# Nanobody design against hydroxymyristoyl-ACP dehydratase

The target is hydroxymyristoyl-ACP dehydratase from Gammaproteobacteria.

Target sequence: MPATHSPPRARHCAGAQVPAGHPCLAGHFPGNPVVPAVVLLERVLDALHAWRGPQWRLHRIVAAKFVSALRPDERFDIELTMDGTRLDFRCQSDGRLLAHGSWEVAQ

Starting nanobody, with both chains numbered sequentially: QVQLQESGGGLVQAGGSLRLSCAASGITSRIFLMAWYRQTPGKQRERIAIISARGIALYVDSVKGRFTISRDDAKNTMYLQMNSLIPEDTAVYYCNLLVRNRDGTQDFWGRGTQVTVSS

Co-folded model of the target and the binder:
């Protein structure tokens, strides 16, 4: 029986939101304000920093998919999974998938 | 008063490269978002690249892997490195900044720079 096992990947969950007063929302989609995807990803980076420390940086976006829009003041959860320098993320609001992807990160 | 100046446009052969710059003056506070748009006659401006204050960048599929946006906050300047250019990239390119000043948050737009890609 081949027993090729990776150790369990470290995992972290954090809550987040982008407030309605956030500067990124000014003039962004009249009548239907949404949070720009790069601002959502800044919350992912904030969660990484809170979990592992501010020395960790995004080196490369391996994949990023944006499934549904995040609204101002909408709370959401960020699930991070890390294996070496690979960071996987999943963002959800009450079970509705907002975004998921993989980053290469570095110190 | 905030003013934006694009530069680096011009005529280039297909397969070539250009580097666009957008220099901002009159900035008294942080630039939150920087973006490049392009427009062909008769069509709406299309945002092709955006970069956040933390340096996270996203691209439309048609330029992903060929174009790179970057920012230099010390100089209040952003750049667009455009590689492997194709005739479809022919357009006027505009820079856009979202800036917080004393009076709130405001979009600013450059006058545009023409990029022409010949076959």
């Amino acid at each position: 029986m081949p027993a090729t096992h990776s150790p369990p990947r470290a995992r972290h969950c954090a809550g987040a939101q982008v407030p309605a007063g956030h500067p990124c929302l000014a003039g962004h989609f009249p009548g239907n304000p949404v949070v720009p995807a790069v601002v959502l990803l800044e919350r992912v980076l904030d969660a990484l920093h809170a979990w592992r420390g501010p020395q960790w940086r995004l080196h490369r976006i391996v994949a990023a998919k944006f499934v549904s829009a995040l609204r101002p003041d909408e709370r959401f959860d960020i699930e991070l999974t890390m294996d070496g320098t690979r960071l996987d993320f999943r963002c959800q609001s009450d079970g509705r998938l907002l975004a998921h992807g993989s980053w290469e990160v570095a110190q | 008063q905030v003013q934006l100046q694009e530069s680096g446009g011009g005529l280039v052969q297909a397969g070539g490269s250009l580097r666009l710059s957008c220099a901002a003056s009159g900035i008294t506070s942080r630039i939150f978002l920087m973006a490049w748009y392009r427009q062909t006659p008769g069509k709406q401006r299309e945002r092709i690249a955006i970069i956040s204050a933390r340096g996270i960048a996203l691209y439309v599929d048609s330029v992903k892997g060929r174009f790179t946006i970057s920012r230099d906050d010390a100089k209040n300047t952003m750049y667009l490195q455009m590689n492997s250019l194709i005739p479809e990239d022919t357009a006027v390119y505009y820079c856009n900044l979202l800036v917080r000043n004393r009076d709130g948050t405001q979009d600013f737009w450059g006058r545009g720079t023409q990029v022409t890609v010949s076959s």

All structures and effects on binding here come from a prediction model's assessment of the interface, and none is measured.

## The loops facing target C24 and E42

F32→W + S52→D scores below the starting design, which remains the incumbent. The nanobody adopts a different pose: its F32 lies against target P23, whereas W32 meets target A64 and F66. Binder D52 keeps serine's contact with target V38 but loses its hydrogen bond to E42. Repulsion between the carboxylates is plausible, though the bulkier ring could also contribute.

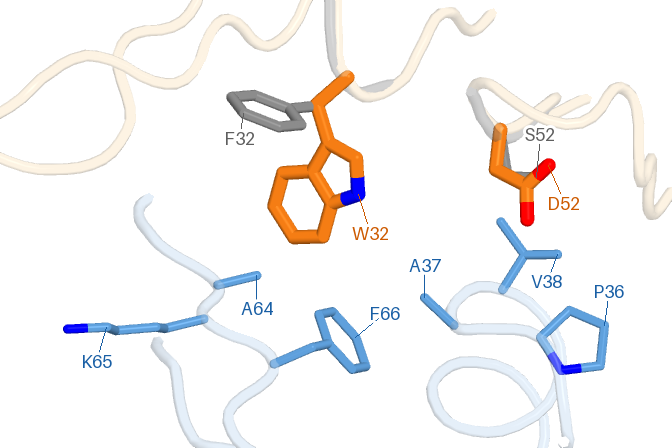
F32→W + S52→D near target V38, A64 and F66, with the old binder overlaid on the new pose; old side chains are gray, new ones orange and target residues blue. In every panel, a dashed line is a polar contact in that particular model; the text follows the consensus of the predictions, so the two can differ.

With L98→R in CDR3, predicted affinity increases, and this design becomes the incumbent. Arginine preserves leucine's contact with target C24 and adds a hydrogen bond to its backbone, which a leucine side chain cannot make. That may outweigh the loss of binder R54's hydrogen bond to target H49 and binder T105's contact with target P23.

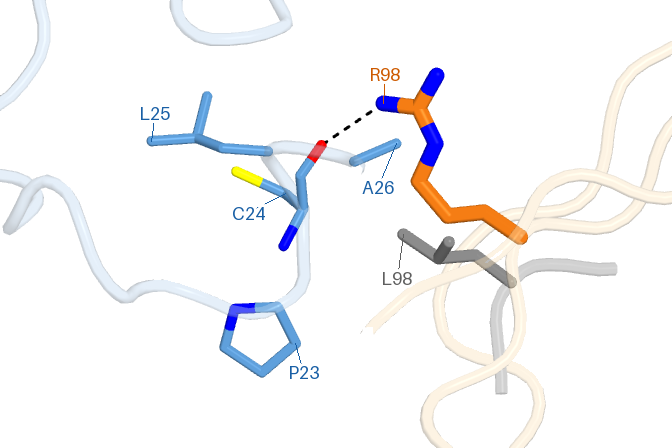
L98→R beside target P23, C24, L25 and A26.

R54→L + L58→Y, both in CDR2, comes out far behind in the prediction, with no reliable placement on the target. In the incumbent, binder R54 rests against target E42 and L45 and forms a salt bridge with D46, while binder L58 covers target A37, V38, L41 and F66. Leucine gives up the charge and tyrosine may crowd that hydrophobic patch, but their effects cannot be separated.

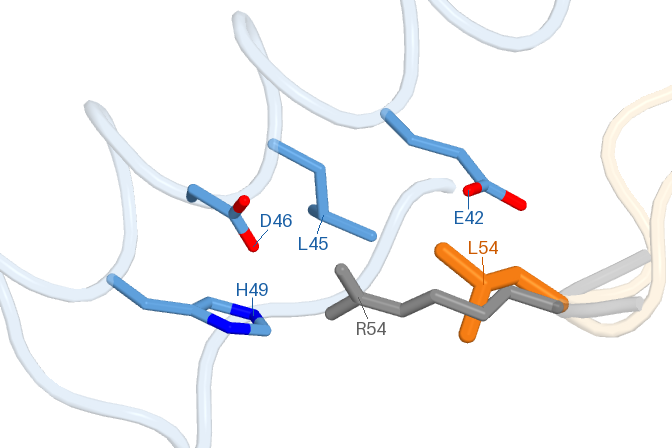
R54→L overlaid on the earlier pose, with target E42, L45, D46 and H49.

The predicted effect of L58→I + R100→Y is negative. Binder I58 reaches the same hydrophobic residues as leucine, while Y100 in CDR3 only grazes target P23, against which arginine sits closely. Either the looser contact or isoleucine's different branching could be responsible.

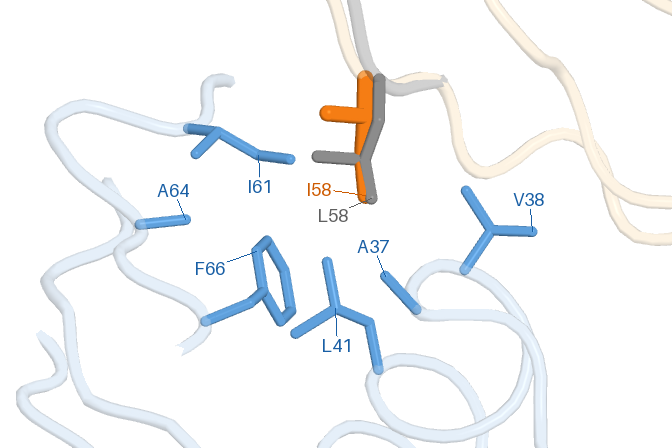
L58→I among target A37, V38, L41 and F66.

F32→L + L33→H + R54→W + I56→V scores far below the incumbent, and its pose is uncertain. Before the edits, binder F32 and L33 in CDR1 together cover target H22, P23, C24 and P36, and binder I56 in CDR2 meets target V38, L41, E42 and L58. Smaller or more polar side chains may loosen this packing, and tryptophan cannot replace the salt bridge to target D46. No single edit can be blamed.

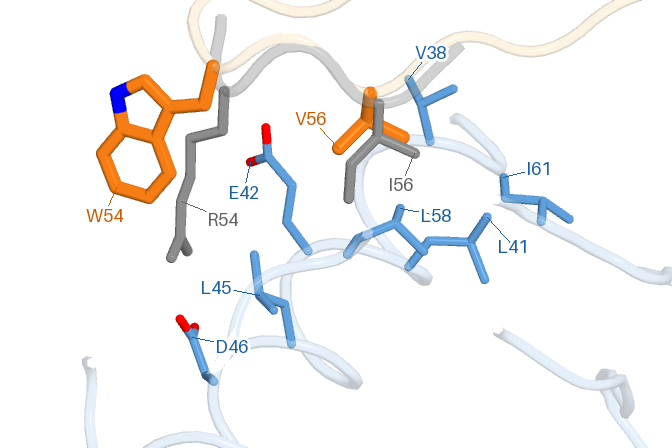
I56→V + R54→W superimposed on the earlier pose, near target V38, L41, E42, L45 and D46.

## CDR2 along the target helix

Predicted affinity decreases sharply with A57→S. Binder A57 only brushes target V38 and I61, while S57, in a shifted pose, makes a backbone-to-backbone hydrogen bond with target G15. The local contacts do not explain why so small an edit moves the binder.

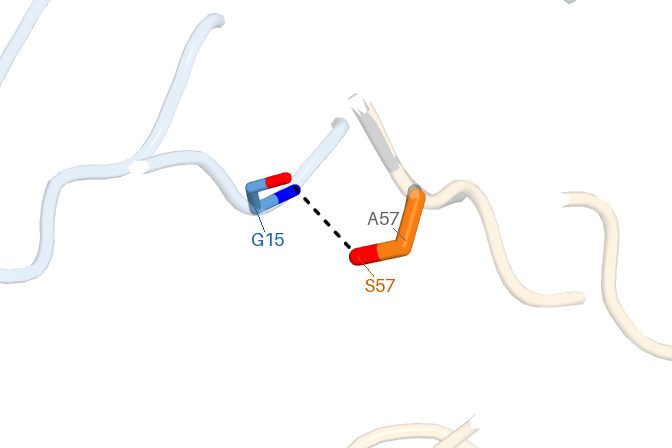
A57→S near target G15, with the old binder overlaid on the new pose.

S52→N comes out far behind, and the model cannot place the binder with confidence. Binder S52 fits against target V38 and E42 and hydrogen-bonds to the latter. Asparagine is also polar, so its larger size or different bonding geometry is the likely difficulty.

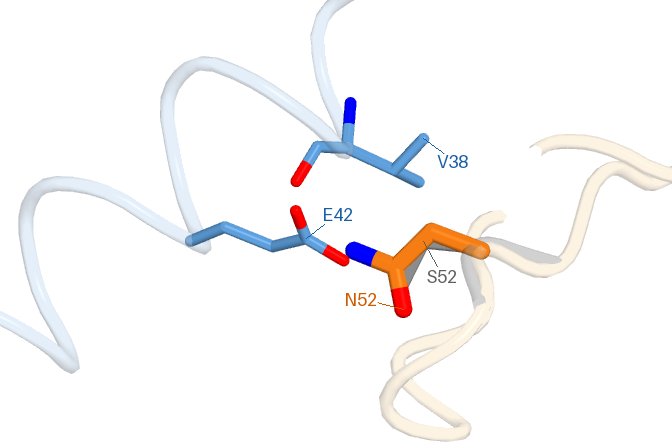
S52→N set on the earlier pose beside target V38 and E42.

A53→N scores about level with the incumbent and is not kept. Both residues make only glancing contact with target E42, so the amide appears to add little. Binder T105 regains contact with target P23 without evident benefit.

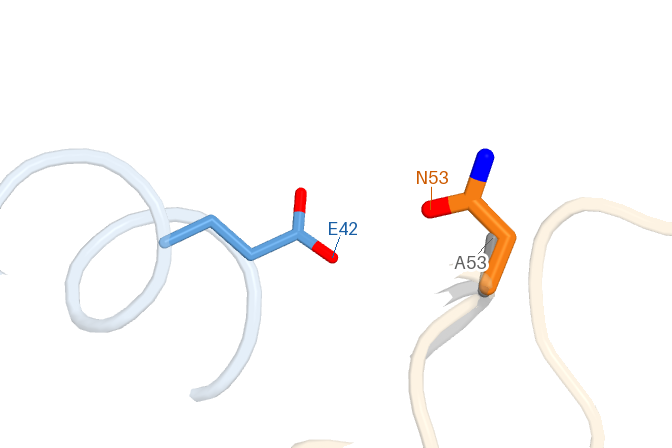
A53→N next to target E42.

A53→P comes out ahead in the prediction and joins R98 in the incumbent. Proline, like alanine, hardly reaches target E42, but neighboring binder R54 recovers its hydrogen bond to target H49. Proline's ring restricts the backbone and may hold CDR2 in a shape that suits the helix.

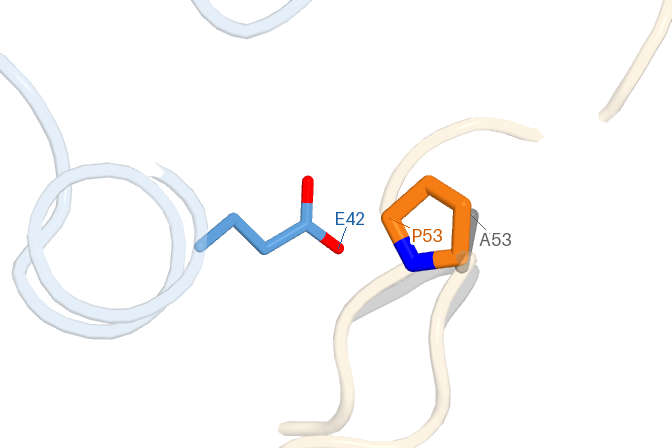
A53→P next to target E42.

## The rim and core of the interface

For M34→A + Q106→K, the predicted effect is positive, and both edits carry forward. Neither position, in CDR1 and CDR3 respectively, touches the target consistently before or after. Elsewhere, binder P53 gains contact with target C24 and binder F32 loses target H22. This suggests an indirect adjustment of the loops, attributable to neither edit alone.

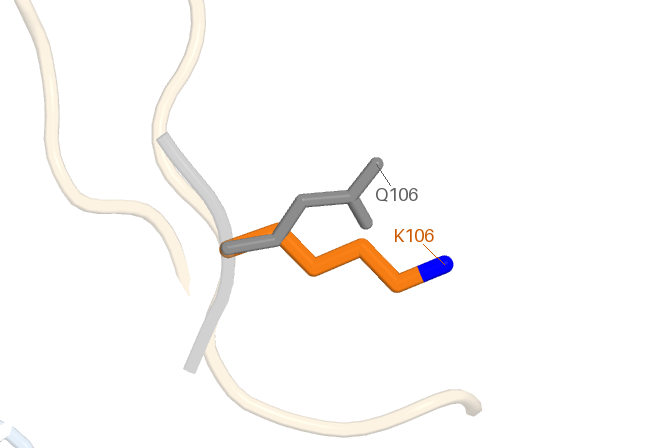
Q106→K, with no target residue near enough to draw.

L33→F + R54→I scores far below the new incumbent and yields no dependable pose. Binder L33 nestles against target C24 and P36, where a phenyl ring may be too large. Isoleucine, meanwhile, can reproduce neither binder R54's salt bridge to target D46 nor its hydrogen bond to H49.

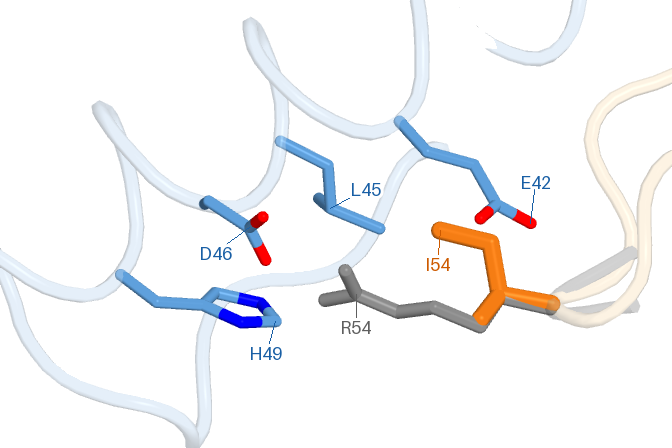
R54→I placed on the earlier pose, facing target E42, L45, D46 and H49.

With R54→E alone, predicted affinity decreases steeply, and the binder's placement is unresolved. The edit removes the salt bridge and would put a negative charge beside target E42 and D46. This design isolates position 54 and suggests that losing arginine also hurts the earlier combinations, although charge reversal may carry an extra penalty.

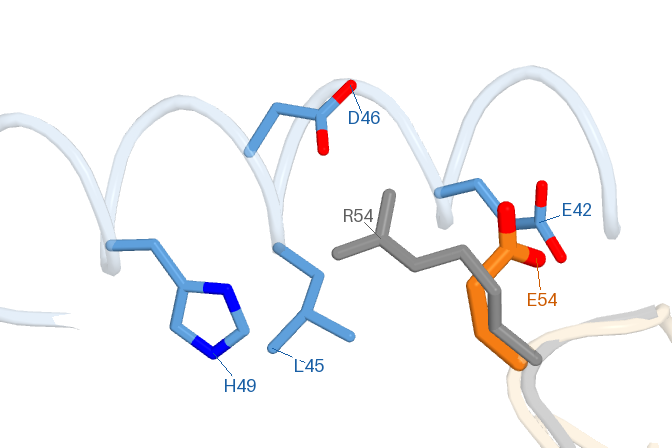
R54→E overlaid on the earlier pose, facing target E42, L45, D46 and H49.

P53→A + R98→L comes out far behind in the prediction. Binder A53 makes a backbone hydrogen bond to target E42 in place of proline's contact with C24. Binder L98 still meets target C24 and A26 but lacks arginine's hydrogen bond. The result agrees with the earlier separate gains from P53 and R98, and both stay.

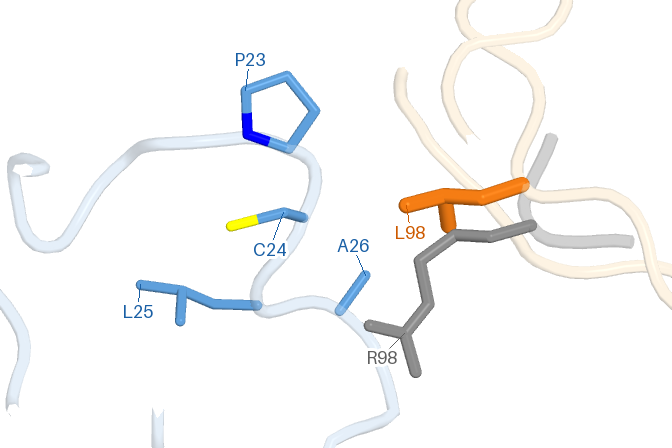
R98→L beside target P23, C24, L25 and A26.

On the present incumbent, A57→S leaves predicted affinity about unchanged and is not adopted. Serine skims target V38 and I61 just as alanine does. The same edit is costly before P53, A34 and K106 are in place, so those residues may make the pose more tolerant.

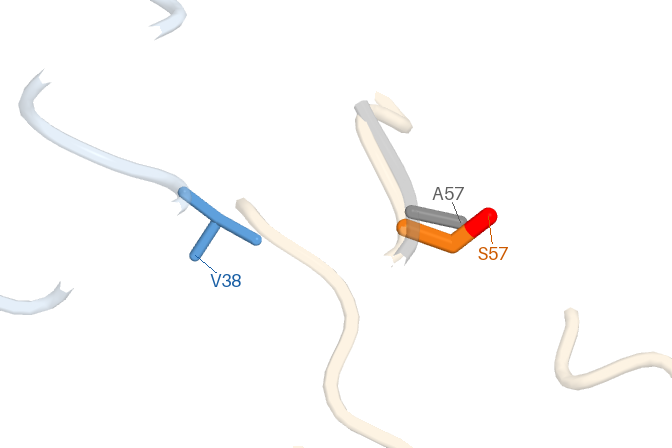
A57→S near target V38.

I31→F + A57→S + R98→G + G104→A scores above the incumbent and replaces it. Binder positions 31 in CDR1 and 104 in CDR3 have no lasting target contact in either form, and S57 stays at the fringe of target V38 and I61. Binder G98 gives up arginine's interactions with target C24 and A26, including the hydrogen bond.

New contacts appear elsewhere: binder framework residue R47 hydrogen-bonds to target H28, binder I56 meets target V38, and binder D107 meets target G27. Glycine may let CDR3 settle differently, but the gain belongs to the edits as a group. In this setting R98 is dispensable.

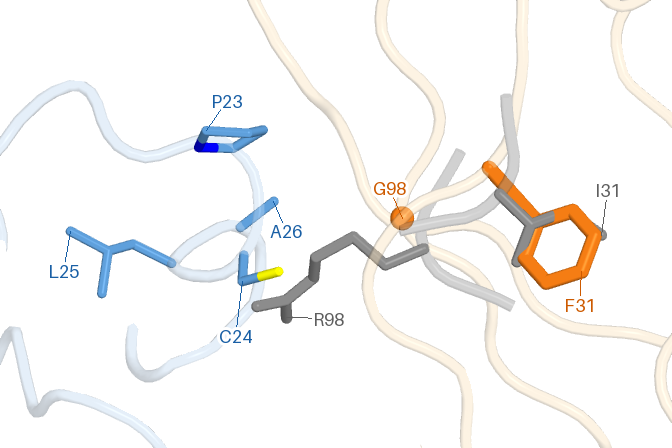
R98→G + I31→F, with target P23, C24, L25 and A26.

The predicted effect of P53→S is negative, so proline stays. Serine hydrogen-bonds to target E42 through both backbone and side chain, yet binder positions 53 and 33 lose contact with target C24. The added polar bonds apparently do not repay the lost packing or loop rigidity.

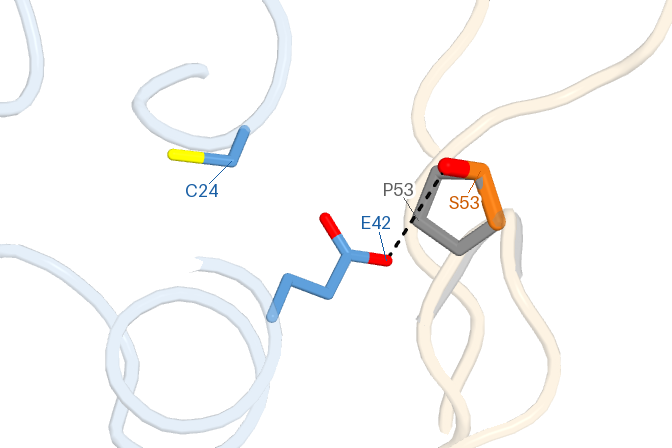
P53→S with target C24 and E42.

## The whole interface

The best design overall carries I31→F + M34→A + A53→P + A57→S + L98→G + G104→A + Q106→K relative to the start. It scores far above the starting nanobody, and its interface is predicted with confidence.

Final sequence: QVQLQESGGGLVQAGGSLRLSCAASGITSRFFLAAWYRQTPGKQRERIAIISPRGISLYVDSVKGRFTISRDDAKNTMYLQMNSLIPEDTAVYYCNLGVRNRDATKDFWGRGTQVTVSS

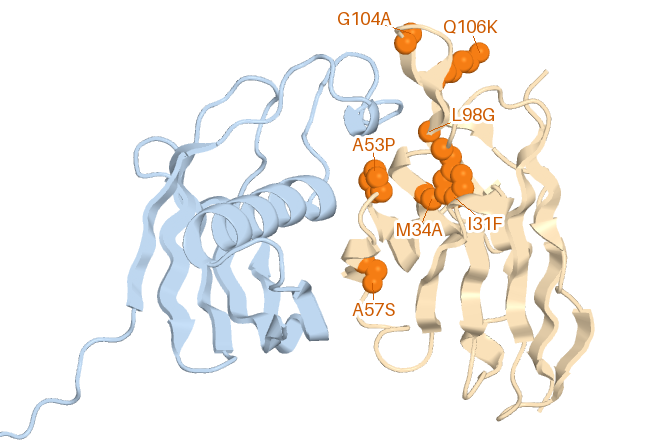
The final complex, with the target pale blue, the binder pale orange and side chains that differ from the start as orange spheres.

The predictions favor a binder whose CDR2 matches both the acidic and the hydrophobic parts of the target helix. Binder R54 supplies a long, positive side chain for target D46, and the small S52 offers a hydroxyl to target E42. Aliphatic binder residues I50, I56 and L58 cover the surface around target V38, L41, L45 and F66. At binder position 53, proline is favored over alanine, asparagine and serine, perhaps for its effect on loop shape.

On the target loop from P23 to H28, the favored design uses hydrophobic F32, L33 and P53, supported by its T105, D107 and R47. Binder position 98 depends on context: arginine scores above leucine, yet glycine serves in the best combination. Positions with little direct contact can also matter.

The predictions argue against an acidic residue at binder position 54 or asparagine at 52. Combinations that put hydrophobic residues at 54 or replace binder F32, L33 or L58 also fall behind, though those edits are never isolated. Above all, the favored designs preserve the salt bridge and the surrounding packing, and an extra hydrogen bond alone does not ensure higher predicted affinity.